# Fitting a minibinder to a Leifsonia Hsp90 activator homologue

The surface this binder covers is a patchwork of loops, strands and helices, with tryptophans and leucines set among charged side chains. It belongs to the Activator of Hsp90 ATPase homologue 1/2-like C-terminal domain-containing protein from Leifsonia.

Target sequence: MASLTVERVVAAPPQRVWRAFADPVALASWFWPPRLETDARVEAVPGGELRIRSEVADLGVSGRVSDVDEGRMLATSWRWDGEDHETAVTIELVPDDGGTRVVVRQDGFPDERATADHVTGWNDCLDRLVATA

Starting binder, 70 residues: SELDEFEARIRALERITDREEKKRELWELFRALREARARDRSSEEGTPERQRAFVSLAIQIAFLLVQFRD

Predicted complex (target, then binder):
């Protein structure tokens, strides 16, 4: 029952940051390093699919979109290929003086090590998003 | 065990301070783990529990790799 919150300020308006998460091509372009040749699917509507996959890495994430407030919030389940358990991810976009504060919350980790690993992962991913903006 | 060896290699990698060396070693370890996972998947000794352990290690390595921009 562990959870995380990670945030970063991105120097781009919320509409542009929204596309980084809700547009499959954009999501694939920044989420993982280019050498992983990431494919992504995301349909930002309730019941929509989330899929992020690297065949190079043999790593993948699957989820189902649970809630959407376009330009402001995307909520999805999150399960790694080969793992049994599922977590819940919420990505909130808060306007911040011409930029956007991206707030990632993820709940439902089975233990503190899984939580800590994902904190590290999200911090690094969001740093990539910041640098891309 | 093989899983224990990968865990030890990840811990050793975390102590590398030179970023180019760390990146090189991470990719080498990543490739080795991918090969081990493929072998285990086709092995008579492969189990869902063992595959889950390999996946956990792969996720740890991926999280270290995302810090690099290339």
């Amino acid at each position: 029952m562990a959870s995380l919150t990670v945030e970063r300020v991105v120097a781009a308006p919320p509409q542009r940051v929204w596309r980084a998460f809700a547009d499959p091509v954009a999501l694939a372009s920044w989420f993982w390093p280019p050498r992983l040749e990431t494919d992504a699917r995301v349909e930002a509507v309730p019941g929509g699919e989330l899929r992020i996959r690297s065949e190079v890495a043999d790593l993948g994430v699957s989820g189902r979109v649970s809630d959407v407030d376009e330009g402001r919030m995307l909520a999805t389940s999150w399960r790694w290929d080969g793992e049994d358990h599922e977590t819940a991810v919420t990505i909130e976009l808060v306007p911040d003086d011409g930029g956007t504060r991206v707030v990632v919350r993820q709940d439902g980790f089975p233990d503190e090590r899984a939580t800590a690993d994902h904190v590290t992962g999200w911090n690094d991913c969001l740093d990539r998003l910041v640098a891309t903006a | 065990s093989e899983l224990d060896e990968f865990e030890a290699r990840i811990r050793a990698l975390e102590r590398i301070t030179d970023r180019e060396e760390k990146k090189r070693e991470l990719w080498e370890l990543f490739r080795a783990l991918r090969e081990a996972r493929a072998r285990d998947r086709s092995s008579e000794e492969g189990t869902p529990e063992r595959q889950r352990a390999f996946v956990s290690l792969a996720i740890q390595i991926a999280f270290l790799l995302v810090q690099f921009r290339d």

The binder meets this surface mainly through helices 2 and 3 and its C-terminal tail. Each trial mutates the template, meaning the best design so far. All structures and outcomes here are computed, and none has been confirmed by experiment.

## Helices 2 and 3 and the tail

Q: Would the A58I variant be expected to outcompete the template for the target?

A: No, it is predicted to lose. Binder Ala58, in helix 3, rests against target Leu59, and with isoleucine there the binder cannot be placed reliably. A larger, branched side chain may not fit.

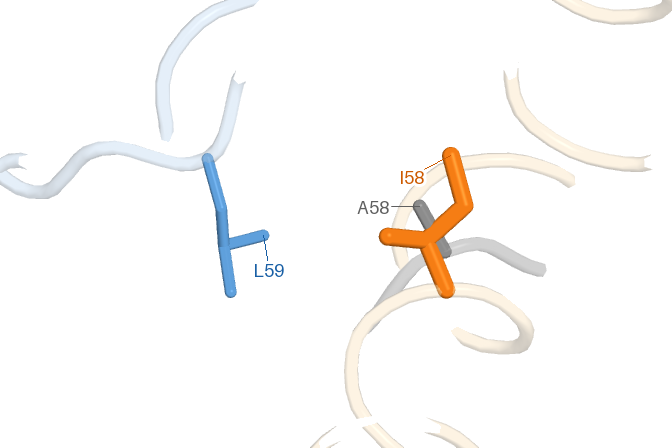
A58I is shown beside target Leu59, with the old side chain gray, the new one orange and the target blue. In every panel, a dashed line is a polar contact in that particular model; only those that persist from model to model count as bonds in the text.

Q: Does R34N+V55K hurt predicted binding?

A: Yes, modelled binding suffers, and the binder's position becomes uncertain. Its Arg34, in helix 2, hydrogen-bonds to the backbone of target Glu55 and Val56, while Val55, in helix 3, grazes the target's Asp81–Glu83 loop. Asparagine may be too short for those bonds, but either mutation could be responsible.

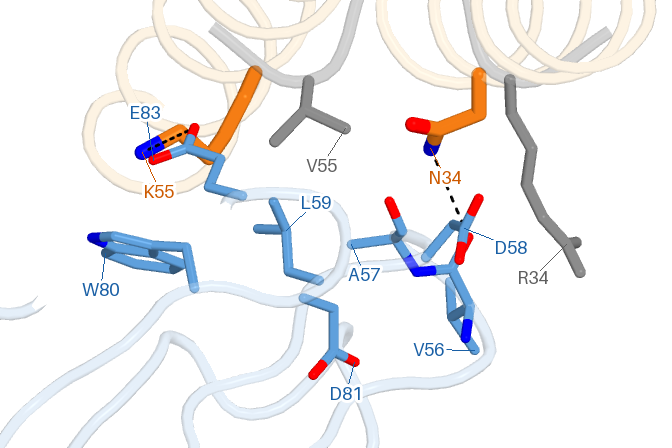
R34N+V55K is shown with target Val56, Ala57, Asp58, Leu59, Trp80, Asp81 and Glu83.

Q: Should we expect R41H+D70Y to bind worse than the template?

A: Yes, it is predicted to bind worse, with no dependable bound structure. Binder Arg41, in helix 2, forms a salt bridge with target Asp58, which a shorter, mostly neutral histidine would struggle to keep. Tail residue Asp70 only brushes target Pro33–Arg35, though a bulky tyrosine could also interfere.

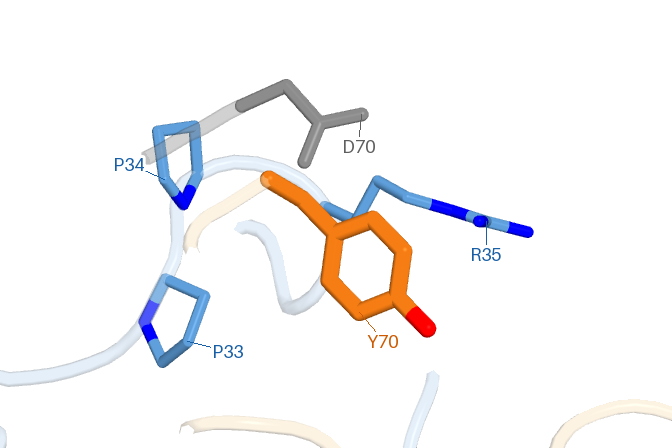
D70Y is shown with target Pro33, Pro34 and Arg35.

Q: Could R37Q+Q60R+V66M cost the binder some of its modelled grip?

A: No, the predicted grip tightens, and this becomes the template. In helix 3, Val66 lies against target Pro33, Asp124 and Cys125; the longer Met66 reaches Trp32, and its backbone hydrogen-bonds to Arg128. Binder Arg60 leans on target Asp117, which glutamine only skimmed, but sits near the like charge of Arg113.

In helix 2, Gln37 gives up arginine's contacts with target Asp58, and binder Arg41 loses its bridge there too. Binder Arg34 trades its bond to the backbone of target Val56 for bonds to Ala57 and Asp58. Methionine against an aromatic ring may outweigh the losses, but no mutation is tested alone.

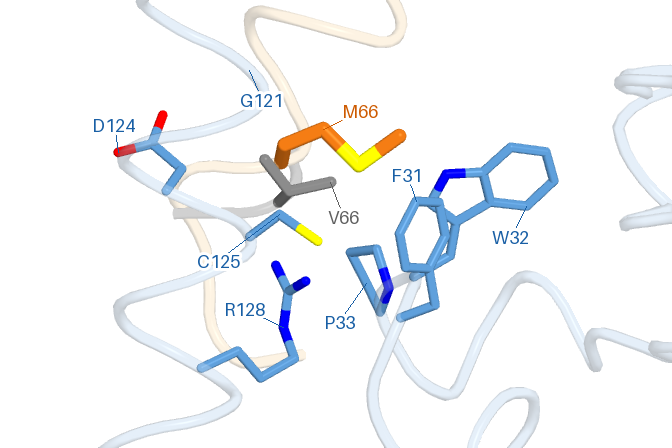
V66M is shown with target Phe31, Trp32, Pro33, Gly121, Asp124, Cys125 and Arg128.

## Around target Trp80 and Ala57

Q: Would I59K be expected to outcompete the template?

A: No, it is predicted to lose by a wide margin, with no trustworthy placement. Binder Ile59, in helix 3, sits against target Trp80 and Glu83. In this template, a flexible, charged lysine apparently cannot make up for isoleucine's hydrophobic packing.

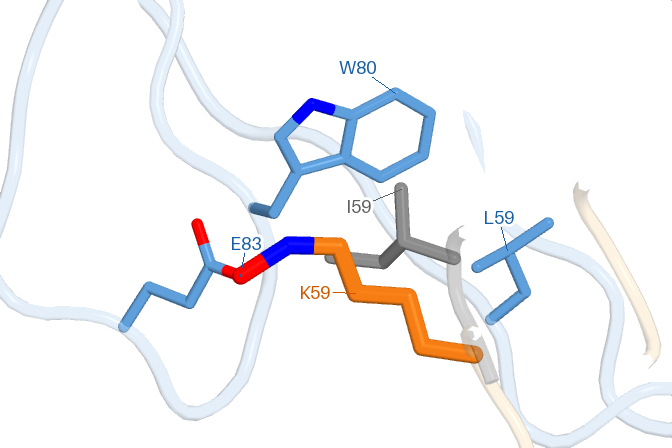
I59K is shown with target Leu59, Trp80 and Glu83.

Q: Does F30W hurt predicted binding?

A: Yes, computed binding weakens. Either ring at this helix 2 position touches target Ala57, but with tryptophan, binder Arg34 loses its hydrogen bond to that residue's backbone. The extra bulk may crowd the site.

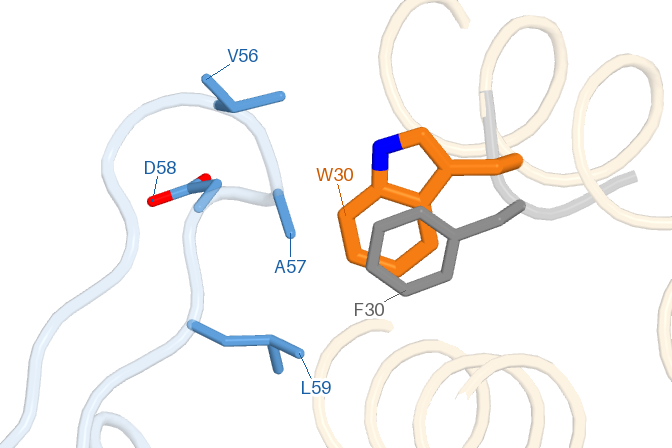
F30W is shown with target Val56, Ala57, Asp58 and Leu59.

Q: Should we expect W27R+F63A+D70G to bind worse than the template?

A: Yes, far worse in the prediction, and no convincing complex emerges. Binder Trp27, in helix 2, covers target Arg35 and Leu36. Binder Phe63, in helix 3, nestles among target Trp80, Asp117, His118 and Gly121, and the tail's Asp70 backbone bonds to target Arg35. Removing two aromatic side chains and putting a positive charge near Arg35 probably does the damage, though the shares are unknown.

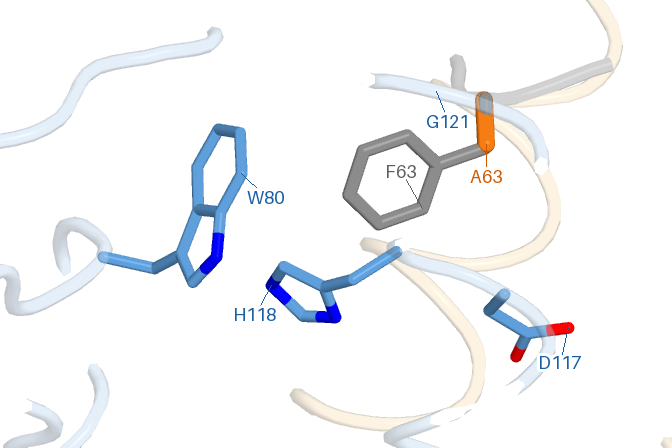
F63A is shown with target Trp80, Asp117, His118 and Gly121.

## The tail beside target Arg128

Q: Could R69N loosen the modelled grip?

A: No, the predicted grip tightens, and the mutation is kept. Binder Arg69 has only glancing contact with target Pro33, Pro34 and Ala131, whereas Asn69 hydrogen-bonds to target Arg128. Binder Asp70 now pairs backbone to backbone with target Arg35. A neutral amide may suit the neighbourhood of these arginines better than another positive charge.

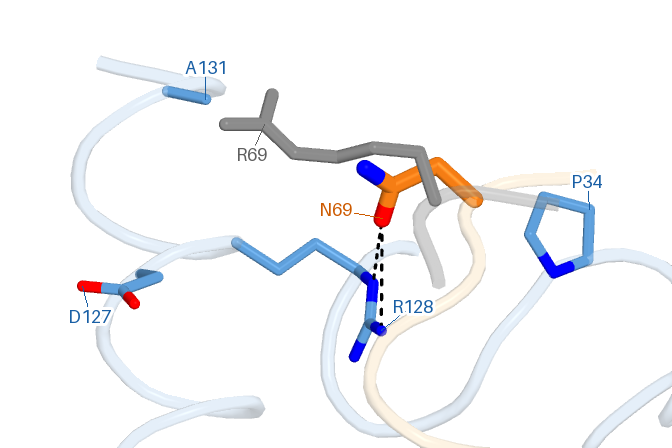
R69N is shown with target Pro34, Asp127, Arg128 and Ala131.

## From target Ala57 to the Gly82 loop

Q: Would F30L be expected to outcompete the template?

A: Yes, it is predicted to win, and Leu30 joins the template. Like phenylalanine, it contacts target Ala57, but now binder Trp27 reaches target Val56 and binder Arg34 forms a salt bridge with target Asp58. Leucine beats phenylalanine, which beats tryptophan, suggesting that less bulk lets helix 2 settle better.

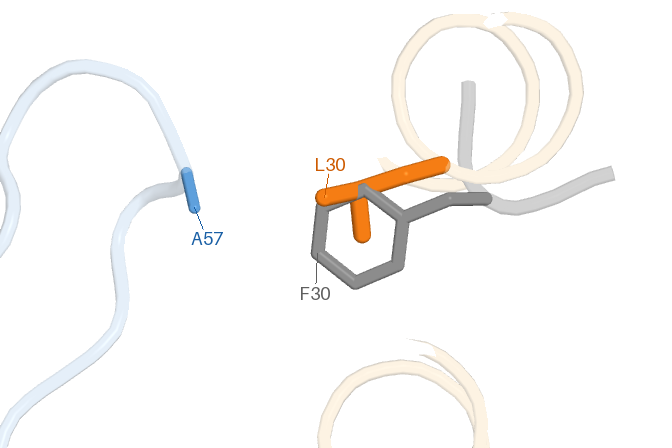
F30L is shown with target Ala57.

Q: Does A62K hurt predicted binding?

A: Yes, modelled binding falls sharply. Binder Ala62, in helix 3, touches target Leu59. Lysine keeps that contact and adds hydrogen bonds to the backbone of target Ala57 and Asp58, yet the binder shifts and its Trp27 leaves target Arg35, Leu36 and Val56. Accommodating the long, charged side chain seems to cost more than the new bonds repay.

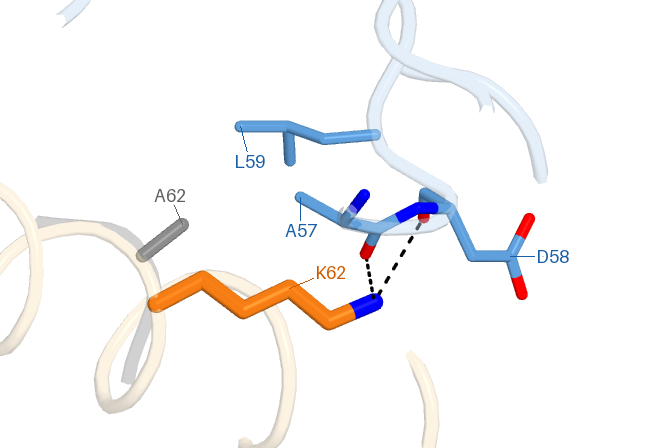
A62K is shown with target Ala57, Asp58 and Leu59.

Q: Should we expect V55A to bind worse than the template?

A: No, it is predicted to bind better and is carried forward. Both side chains rest on target Gly82, but with alanine, binder Ser56 gains a hydrogen bond to target Glu83. The smaller residue may let helix 3 approach the loop more closely.

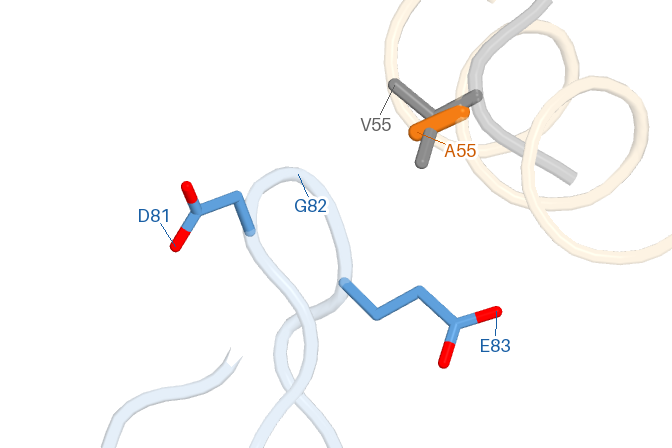
V55A is shown with target Asp81, Gly82 and Glu83.

Q: Could I59K+A62L cost the binder some of its modelled grip?

A: No, the computed grip tightens, and both mutations enter the template. Binder Lys59 keeps isoleucine's contact with target Trp80, adds Leu59 and forms a salt bridge with Glu83. Binder Leu62 reaches target Trp32 and Leu36, where alanine touched Leu59. Binder Arg41 regains its bridge to target Asp58, while binder Arg52 loses one to Asp84.

Recall that I59K alone fares very badly. Leucine may supply the hydrophobic support that lysine needs, but the template has also changed at positions 30, 55 and 69, and A62L is not tested alone.

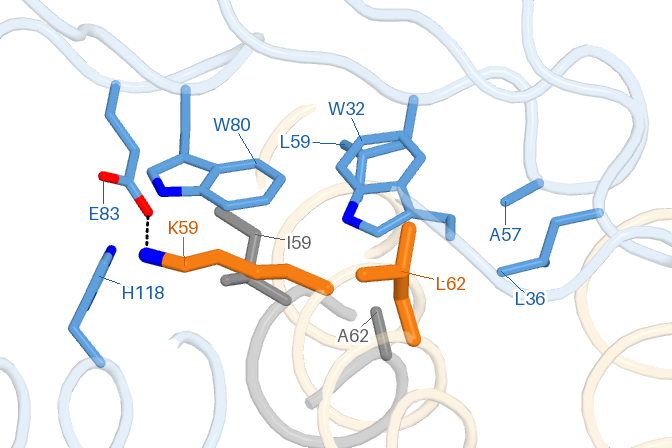
I59K+A62L is shown with target Trp32, Leu36, Ala57, Leu59, Trp80, Glu83 and His118.

## Across the binder's helices

Q: Would E2V+S42R be expected to outcompete the template?

A: Plausibly not; they look evenly matched in the prediction, and the template stays. Binder positions 2 and 42, in helices 1 and 2, make no lasting target contact before or after.

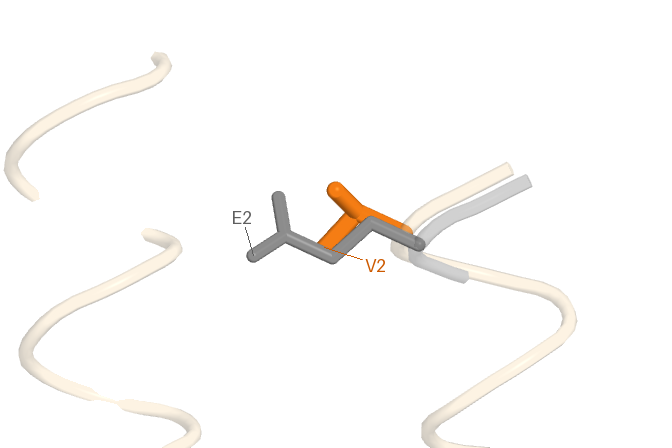
E2V is shown with no target residue near enough to draw.

Q: Does F54Y hurt predicted binding?

A: No, modelled binding is essentially unchanged, and Phe54 remains. Neither ring at this helix 3 position engages the target steadily. Binder Leu62 loses contact with target Leu36, and binder Asp70 its backbone bond to Arg35, at no evident cost.

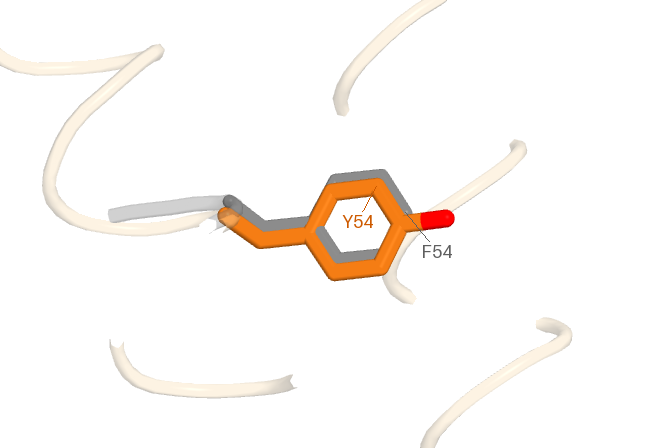
F54Y is shown with no target residue close enough to include.

## Target Trp32 and the acidic patches

Q: Should we expect L62I+L64G+M66Q to bind worse than the template?

A: No, it is predicted to bind about the same, so the template stands. Binder Ile62 keeps target Trp32 and Leu36 and adds Ala57 and Leu59, the latter lost by binder Lys59. Binder Gln66 gives up methionine's contacts with target Gly121 and Asp124, but stays against Trp32, hydrogen-bonds to it and retains the backbone bond to Arg128. Binder position 64 has no steady partner either way. Gains and losses may cancel.

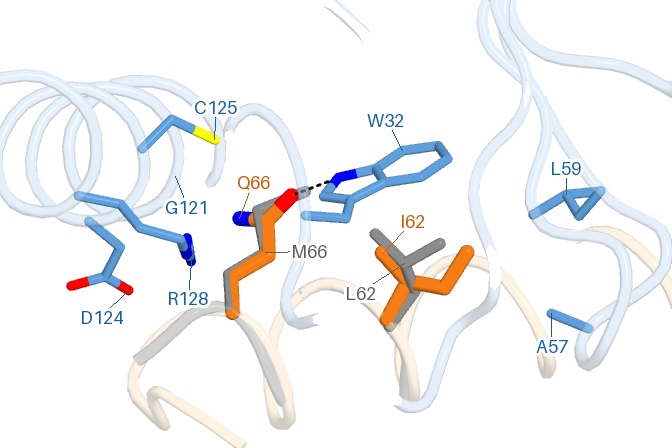
L62I+M66Q is shown with target Trp32, Ala57, Leu59, Gly121, Asp124, Cys125 and Arg128.

Q: Could R34Q+A58G+N69E loosen the modelled grip?

A: Yes, the predicted grip loosens greatly. Binder Gln34 still bonds to the target backbone, but the salt bridges from binder positions 34 and 41 to target Asp58 both vanish. Binder Gly58, like alanine, hardly meets the target and may destabilize helix 3. Binder Glu69 contacts target Pro33 and bridges to Arg35, where asparagine now only grazes Pro34 and Arg128. The lost Asp58 bridges are a plausible cause, though the three effects cannot be separated.

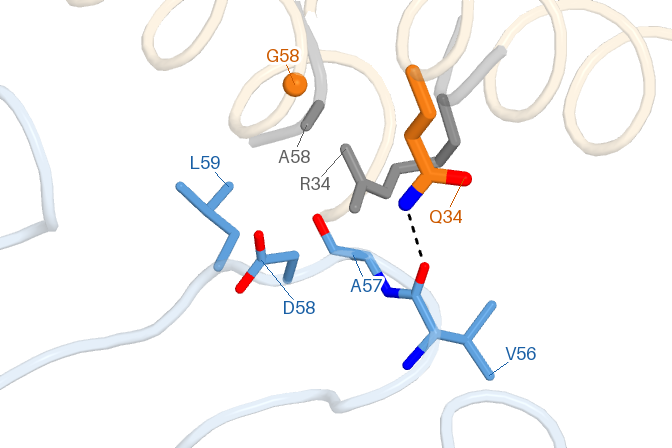
R34Q+A58G is shown with target Val56, Ala57, Asp58 and Leu59.

Q: Would R52K be expected to outcompete the template?

A: Plausibly not; the prediction is about even, and Arg52 stays. Both long, positive side chains at this helix 3 position lie against target Gly82, so they appear interchangeable.

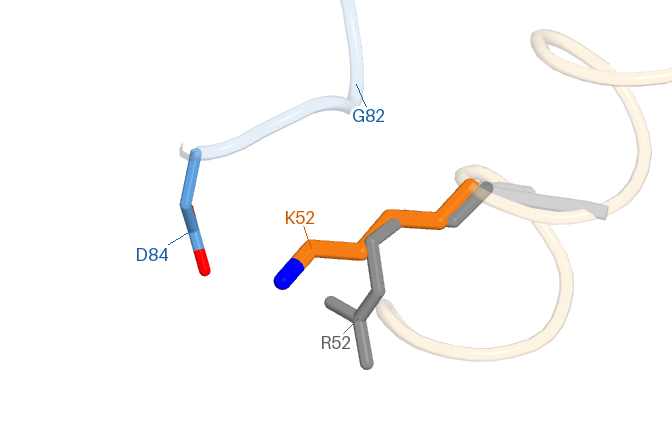
R52K is shown with target Gly82 and Asp84.

## The whole interface

The best design comes from trial 12 and carries F30L+R37Q+V55A+I59K+Q60R+A62L+V66M+R69N. It is predicted to bind far better than the start, with a confidently modelled interface.

Final sequence: SELDEFEARIRALERITDREEKKRELWELLRALREAQARDRSSEEGTPERQRAFASLAKRILFLLMQFND

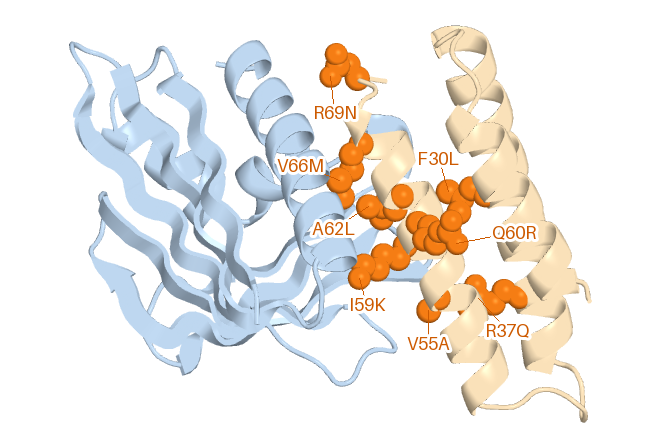
The final complex is shown with the target pale blue, the binder pale orange and side chains that differ from the start as orange spheres.

The predictions favor a hydrophobic centre: binder Trp27 against target Arg35 and Leu36, binder Phe63 against Trp80 and His118, and leucine or isoleucine at binder position 62 against Trp32 and Leu36. Binder position 66 suits a side chain long enough to reach target Trp32, such as methionine or, in one combination, glutamine.

Around that centre, they favor binder Arg34 and Arg41 facing target Asp58, and Lys59 facing target Glu83, a benefit seen only alongside Leu62. The tail does well with neutral Asn69 and backbone bonds to target Arg128 and Arg35. Modest size is preferred elsewhere in the binder, with leucine at 30 and alanine at 55 and 58.

The predictions argue against tryptophan at 30, isoleucine at 58, lysine at 62, and combinations that strip away the aromatic residues at 27 and 63 or the positive charges facing target Asp58.